Client: The target is a bacterial sirohydrochlorin cobaltochelatase: MKTAILLMAHGSRIPEANDAVREIAAMVKEMTGFEIVEVSFREQHLPDIQQGIDACVAQGAERVLLMPYFLFVGAHVQEDLPEEMAEARTRYPAVEFAMGGHLGVHRKLAEVAADRIAEALAATGWR

The starting binder is this minibinder: MTPAEIRAELAAAAERVRREQARRGPGARSEILTPLEMEANQVRLKLRRALFREGRLEEAVEVSAQYSWLLQ

The two are predicted to dock like this:
């Protein structure tokens, strides 16, 4: 069965910020070996989640794993994600949909923050 | 607001988008929604939420299909 990964991010009016998510998706594709890795954005930013699902199905996905690319999941996202899944299942009854975990607390995220702190300190004139 | 009232609001907001598109003519499409498109899409999402809360899932899907052009 062909499985697609759909990364879901908040999105931005600034195209470069959305392109950063696409760069992450390319790394995820390389690291995991999945043939289909797509990016989508929440609500007012394109492609939206349903458009991302359409892209996965158009590439022949029979399973779509929805992956929240958020540090945290607030109340609005907690309501939105089940509704996105319900809509998708209605639109594509032959496709299997599942939801993965958000980024949350992870040592690798703290390591990235530590690298950025070191870079910023090196750039300041402090000490 | 009821779903019927939100549907009327959506139709009005979508018509404003259509007028703006006609006034501007064809242009390069981007991933950035215009202010009128954002307004109409916000009303569409409000209707979708109201229909979900009433268990009217197939109607919510039909509304999404009817207004998919807002996101093209």
């Amino acid at each position: 069965m062909k499985t697609a990964i759909l990364l879901m991010a908040h999105g931005s009016r600034i195209p470069e910020a959305n392109d950063a998510v696409r760069e992450i998706a390319a790394m995820v594709k390389e690291m995991t070996g999945f043939e289909i890795v797509e990016v989508s954005f929440r609500e007012q930013h394109l492609p939206d989640i349903q458009q991302g699902i359409d892209a996965c199905v158009a590439q022949g996905a029979e399973r779509v794993l929805l992956m929240p690319y958020f540090l945290f999941v607030g109340a609005h996202v907690q309501e939105d994600l089940p509704e996105e899944m319900a809509e998708a299942r209605t639109r594509y009854p032959a496709v299997e949909f599942a939801m993965g975990g958000h980024l949350g607390v992870h040592r690798k995220l703290a390591e990235v923050a530590a690298d950025r702190i070191a870079e910023a300190l090196a750039a300041t004139g402090w000490r | 607001m009821t779903p019927a009232e939100i549907r009327a609001e959506l139709a009005a907001a979508a018509e404003r988008v259509r007028r703006e598109q006609a006034r501007r003519g064809p242009g390069a499409r981007s991933e950035i929604l215009t202010p009128l498109e954002m307004e109409a899409n916000q009303v569409r999402l409000k209707l979708r939420r109201a229909l979900f809360r009433e268990g009217r899932l197939e109607e919510a899907v039909e509304v999404s299909a009817q207004y998919s052009w807002l996101l093209q």

Consultant: Every structure and binding outcome here comes from computation rather than experiment.

Client: Is the variant with valine in place of Arg53 and phenylalanine in place of Ser64 a downgrade from the starting template?

Consultant: Yes, a large predicted downgrade, with no reliable binding pose. Ser64 hydrogen-bonds to the target's Glu87, which phenylalanine's side chain cannot do, while Arg53 only grazes the target's Glu79. Either swap could be responsible.

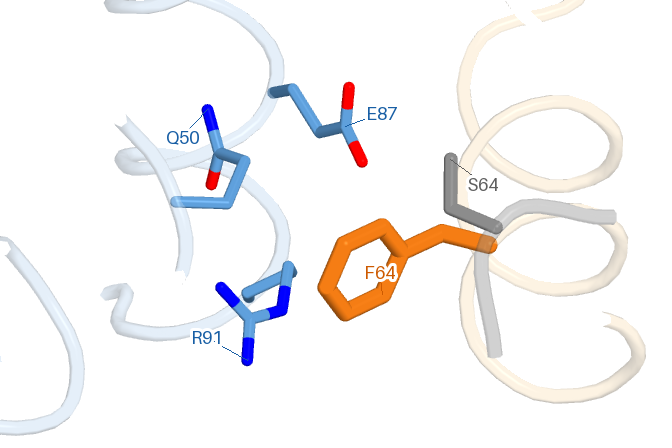
Phenylalanine (orange) in place of Ser64 (gray), with the target's Gln50, Glu87 and Arg91 in blue. These views use one predicted model apiece and draw its polar contacts as dashes; some don't hold up in repeat predictions, and the text doesn't count them.

Client: Would you keep or drop arginine in place of Met38?

Consultant: Drop it; predicted binding suffers badly. Met38 rests on the target's Gln44 and makes a backbone hydrogen bond to it. Arginine leaves no convincing pose, perhaps because its charge is unwelcome near the target's Arg13.

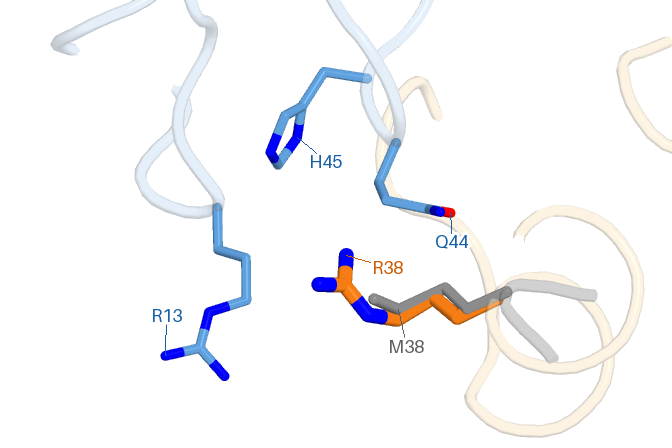
Arginine in place of Met38, with target Arg13, Gln44 and His45.

Client: Do isoleucine in place of Leu33 and histidine in place of Leu71 make a weaker binder?

Consultant: Yes, far weaker in the prediction, which finds no dependable pose. Both leucines lie against the target's Leu46, and Leu33 also meets its Gln44. Altered branching or added polarity could spoil that greasy fit.

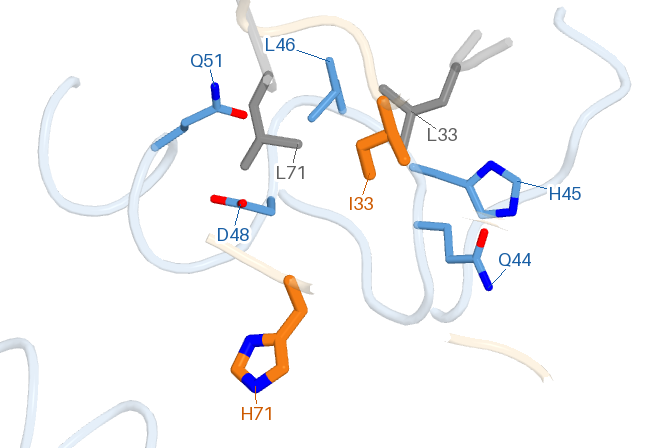
Isoleucine in place of Leu33 and histidine in place of Leu71, with target Gln44, Leu46 and Gln51.

Client: Should I consider alanine in place of Leu45, with tyrosine in place of Phe52, a downgrade?

Consultant: Yes, a steep computed downgrade, without a settled pose. Leu45 leans on the target's Glu43, and Phe52 on its Glu83. Alanine removes packing surface and tyrosine adds a hydroxyl, but their effects cannot be separated.

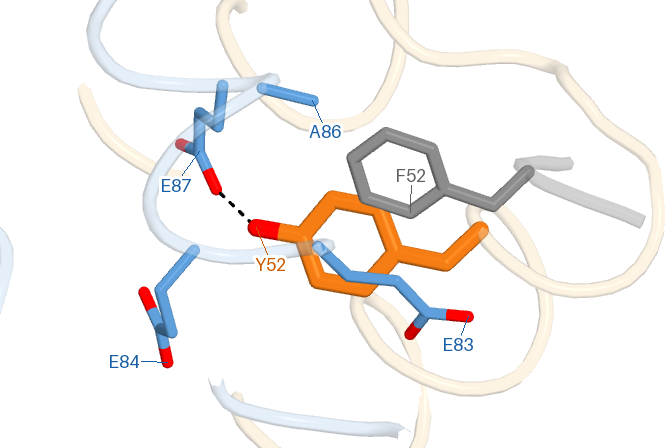
Tyrosine in place of Phe52, with target Glu83, Ala86 and Glu87.

Client: Keep or drop proline in place of Glu58?

Consultant: Either way; predicted binding hardly shifts, so the template stays. Neither residue steadily touches the target. The binder's Arg48 loses a hydrogen bond to the target's Glu83 backbone, and its Val61 leaves the target's Glu87, at little apparent cost.

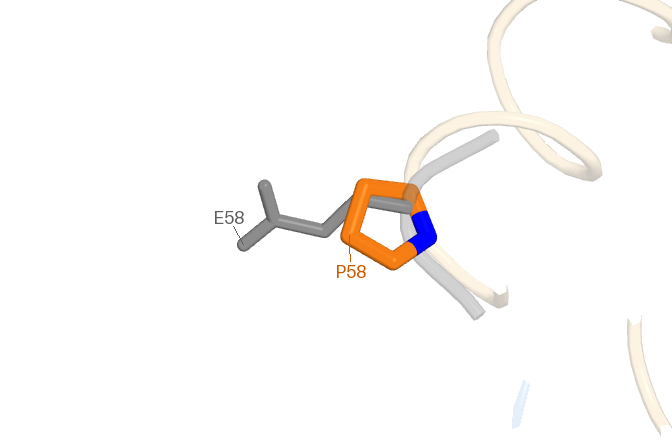
Proline in place of Glu58, with no target residue near enough to show.

Client: Does arginine in place of Phe52 weaken the binder?

Consultant: Yes, it is predicted to be much weaker, with no trustworthy pose. Arginine might seem suited to the target's acidic helix, but the flat, nonpolar ring against the target's Glu83 apparently matters more than another charge.

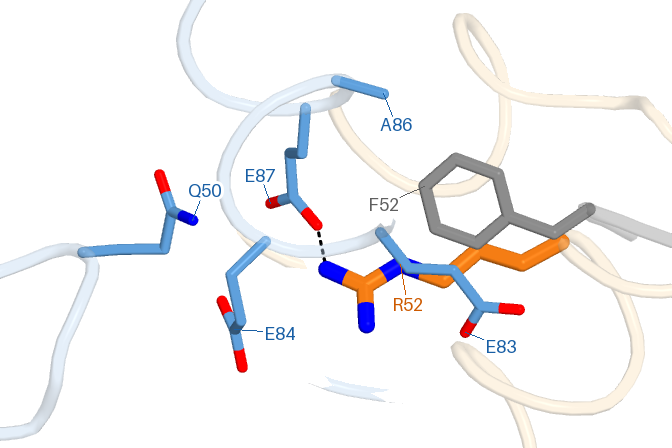
Arginine in place of Phe52, with target Glu83, Glu84, Ala86 and Glu87.

Client: Are valine in place of Arg44 and tyrosine in place of Arg49 a step down?

Consultant: Yes, a long step down in the modelling, and the pose becomes uncertain. Arg44 merely brushes the target's Asp48, but Arg49 forms salt bridges with its Glu79, Asp80 and Glu83. Losing those is a plausible cause, though both swaps remove positive charge.

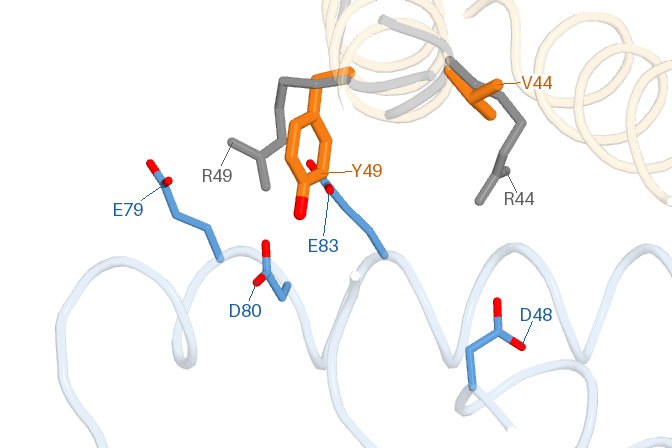
Valine in place of Arg44 and tyrosine in place of Arg49, overlaid on the earlier pose, with target Asp48, Glu79, Asp80 and Glu83.

Client: Would you keep leucine in place of Arg49 on its own?

Consultant: Drop it; expected binding falls sharply, with no reliable pose. Leucine can pack but cannot form salt bridges, which suggests that the target's acidic cluster needs a positive partner.

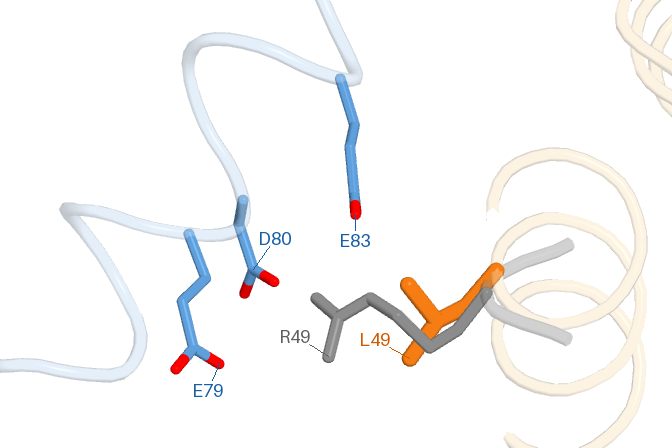
Leucine in place of Arg49, with target Glu79, Asp80 and Glu83.

Client: Is the binder weaker with alanine in place of Leu71?

Consultant: Yes, far weaker by prediction, and no clear pose emerges. Leu71 covers the target's Leu46 and makes a backbone hydrogen bond to its Gln51. Alanine retains the backbone, so the missing hydrophobic bulk probably explains this.

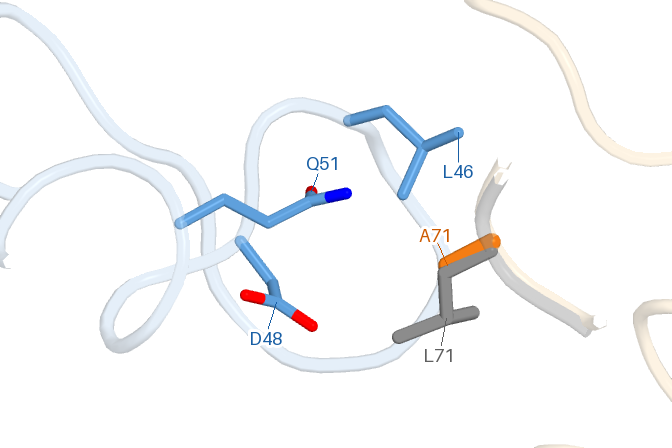
Alanine in place of Leu71, with target Leu46, Asp48 and Gln51.

Client: Do glutamate in place of Arg44 and arginine in place of Leu71 amount to a downgrade?

Consultant: Yes, a severe predicted downgrade, again without a credible pose. Glutamate may repel the target's Asp48, while arginine offers charge to its nonpolar Leu46. The blame is unresolved, although every variant lacking Leu71 has fared badly.

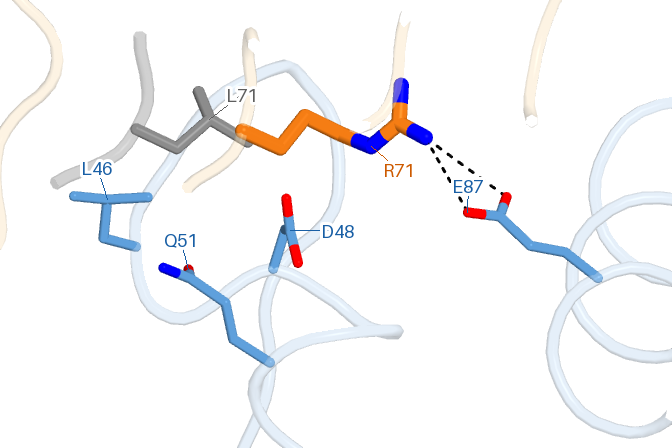
Arginine in place of Leu71, with target Leu46, Asp48, Gln51 and Glu87.

Client: Keep or drop alanine in place of Leu51 together with proline in place of Glu58?

Consultant: Keep both; predicted binding improves, and this becomes the template. Position 51 makes no steady target contact before or after, but Pro58 now sits against the target's Thr90. The binder's Arg48 gains packing on target Glu84 and Glu87, and its Asn41 bonds to the target's Glu43 backbone, while Arg48 and Ser64 lose hydrogen bonds. Proline alone changed little, so Ala51 may let the helices settle differently.

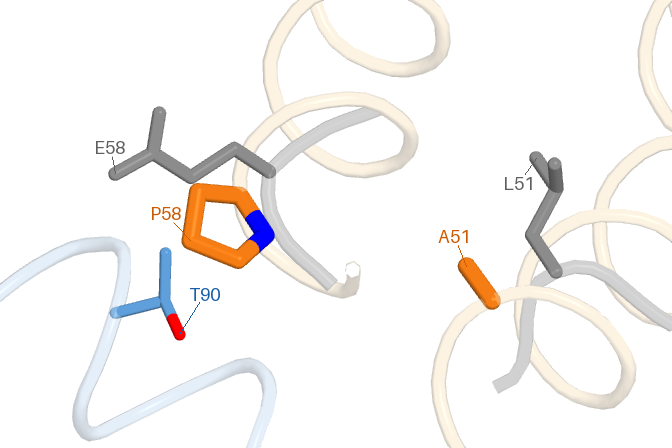
Alanine in place of Leu51 and proline in place of Glu58, with target Thr90.

Client: Does valine in place of Ile32 make a weaker binder?

Consultant: Not weaker; stronger, in fact, by prediction, so it joins the template. Isoleucine just skims the target's Arg13, whereas valine nestles against its His45. The binder's Leu33 gains a backbone-to-backbone hydrogen bond with target Gln44, although Asn41 loses its new bond. The smaller side chain may let this loop lie closer.

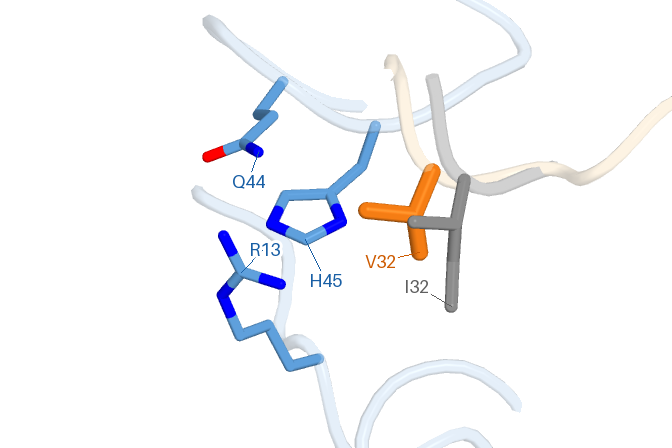
Valine in place of Ile32, with target Arg13, Gln44 and His45.

Client: Is valine in place of Ser30 a downgrade from that template?

Consultant: Yes, a large computed downgrade. Both residues scarcely reach the target's Leu46. The binder's Asn41 regains its bond, but Val32 comes off the target's His45. A branched residue may distort the loop, though the contacts hardly explain so large a fall.

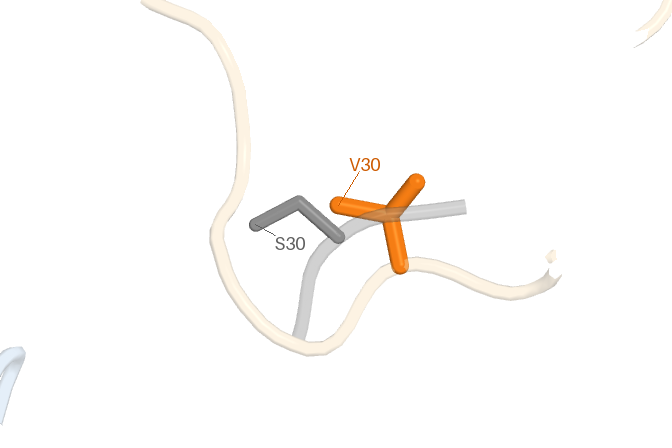
Valine in place of Ser30, with no target residue within range.

Client: Would you keep methionine in place of Ser64?

Consultant: Keep it in the template; modelled binding improves. Serine has no steady target contact by now, and methionine only brushes the target's Glu87, while the binder's Arg44 loses a salt bridge to that residue. These contacts don't explain the gain, though methionine does suit helices.

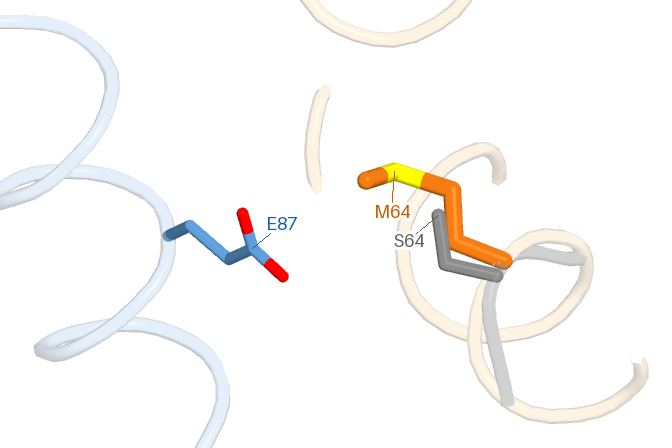
Methionine in place of Ser64, with target Glu87.

Client: On this template, does arginine in place of Met38 weaken binding?

Consultant: Yes, a weaker binder is predicted, so Met38 stays. Arginine still lies against the target's Gln44 but brings its charge close to the target's Arg13. Repulsion would fit both outcomes for this swap.

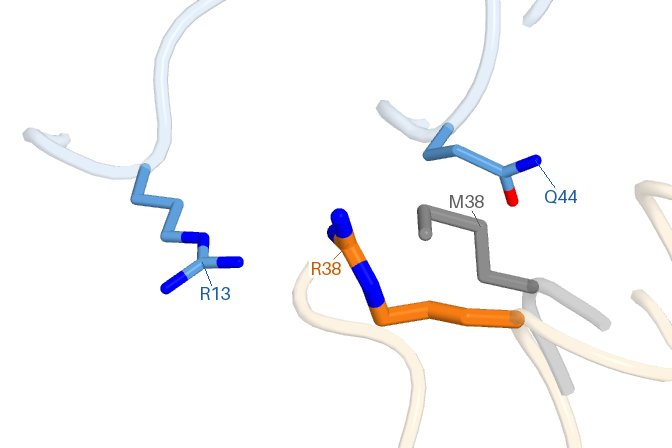
Arginine in place of Met38, with target Arg13 and Gln44.

Client: Should asparagine in place of Glu31 count as a downgrade?

Consultant: No, essentially a lateral move in the predictions, and Glu31 remains. Asparagine gives up the salt bridge to the target's Arg22 but keeps the backbone hydrogen bond with its Leu46. It also packs against that leucine as the binder's Arg29 stops doing so. The salt bridge seems dispensable.

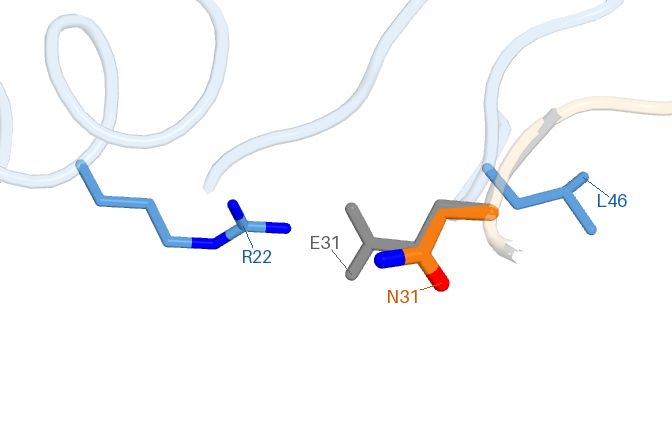
Asparagine in place of Glu31, with target Arg22 and Leu46.

Client: Keep or drop aspartate in place of Glu31 with arginine in place of Pro58?

Consultant: Drop them; predicted binding suffers. The shorter aspartate keeps the backbone bond but misses the target's Arg22, while Arg58 still meets its Thr90. The binder's Arg29, Val32 and Leu33 lose contacts along the target's Gln44 to Leu46 stretch. That loosening may be the cost, and either swap could cause it.

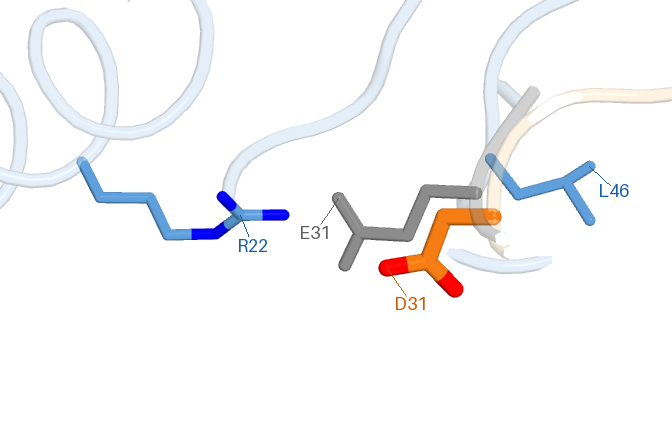
Aspartate in place of Glu31, with target Arg22 and Leu46.

Client: Is the binder weaker with histidine in place of Met64?

Consultant: Yes, it is expected to be much weaker. Where methionine grazes the target's Glu87, histidine presses on its Gln50, and the binder's Val32 and Pro58 lose their hold on target His45 and Thr90. A rigid ring may nudge the whole binder, which would also fit the earlier phenylalanine variant.

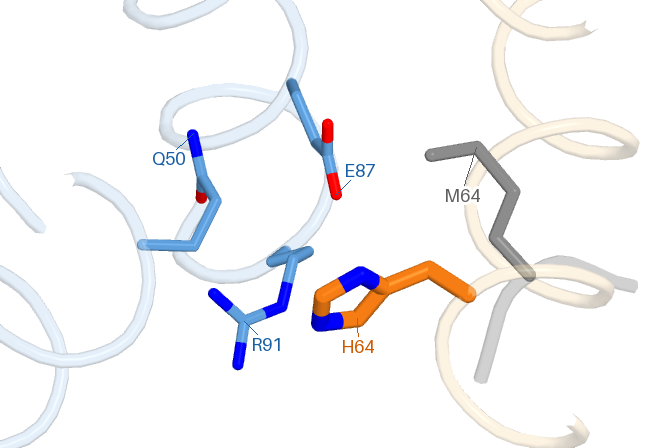
Histidine in place of Met64, with target Gln50, Glu87 and Arg91.

Client: Are asparagine in place of Met38 and arginine in place of Glu39 a downgrade?

Consultant: No, a predicted upgrade, and both carry forward. Asn38 preserves the packing on the target's Gln44 without adding charge, and position 39 has no steady target contact either way. The binder's Phe52 gains contact with target Pro82. Neither swap can claim the credit alone.

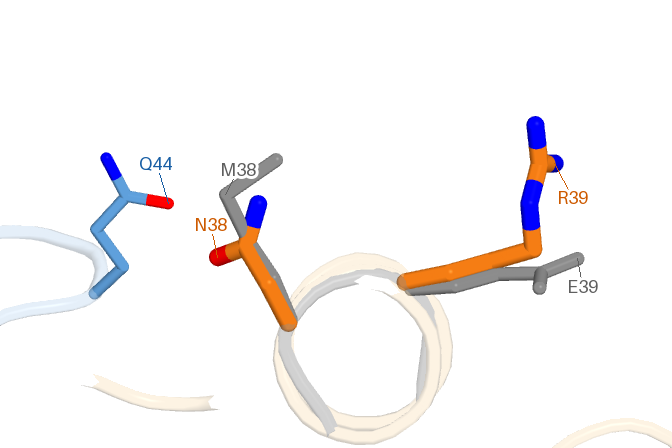
Asparagine in place of Met38 and arginine in place of Glu39, with target Gln44.

Client: Which design comes out best overall?

Consultant: That last variant, with a confidently modelled interface and far better predicted binding than the start. It carries Val32, Asn38, Arg39, Ala51, Pro58 and Met64: MTPAEIRAELAAAAERVRREQARRGPGARSEVLTPLENRANQVRLKLRRAAFREGRLPEAVEVMAQYSWLLQ

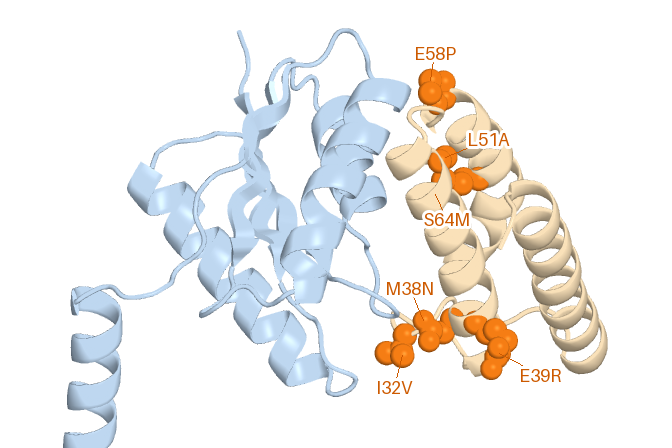
The final complex, with the target pale blue, the binder pale orange and the changed side chains as orange spheres.

Client: What does this target want from a binder?

Consultant: Against its acidic helix, the predictions favor Arg49 pairing with target Glu79, Asp80 and Glu83, and Phe52 lying across target Pro82, Glu83 and Ala86. The binder's Arg48 also bridges to target Glu83, Glu84 and Glu87, and its Leu57, Pro58 and Val61 add nonpolar packing from target Ala86 to Arg91, although Arg48, Leu57 and Val61 were never varied.

Along the target's Gln44 to Leu46 loop, they favor backbone hydrogen bonds from binder positions 31 and 33, a compact valine at 32, an uncharged residue at 38, and leucines at 33 and 71 covering the target's Leu46. Flexible methionine suits position 64.

They disfavor removing the charge at binder position 49, shrinking Leu71, putting arginine at 38 or 52, valine at 30, and probably rings at 64.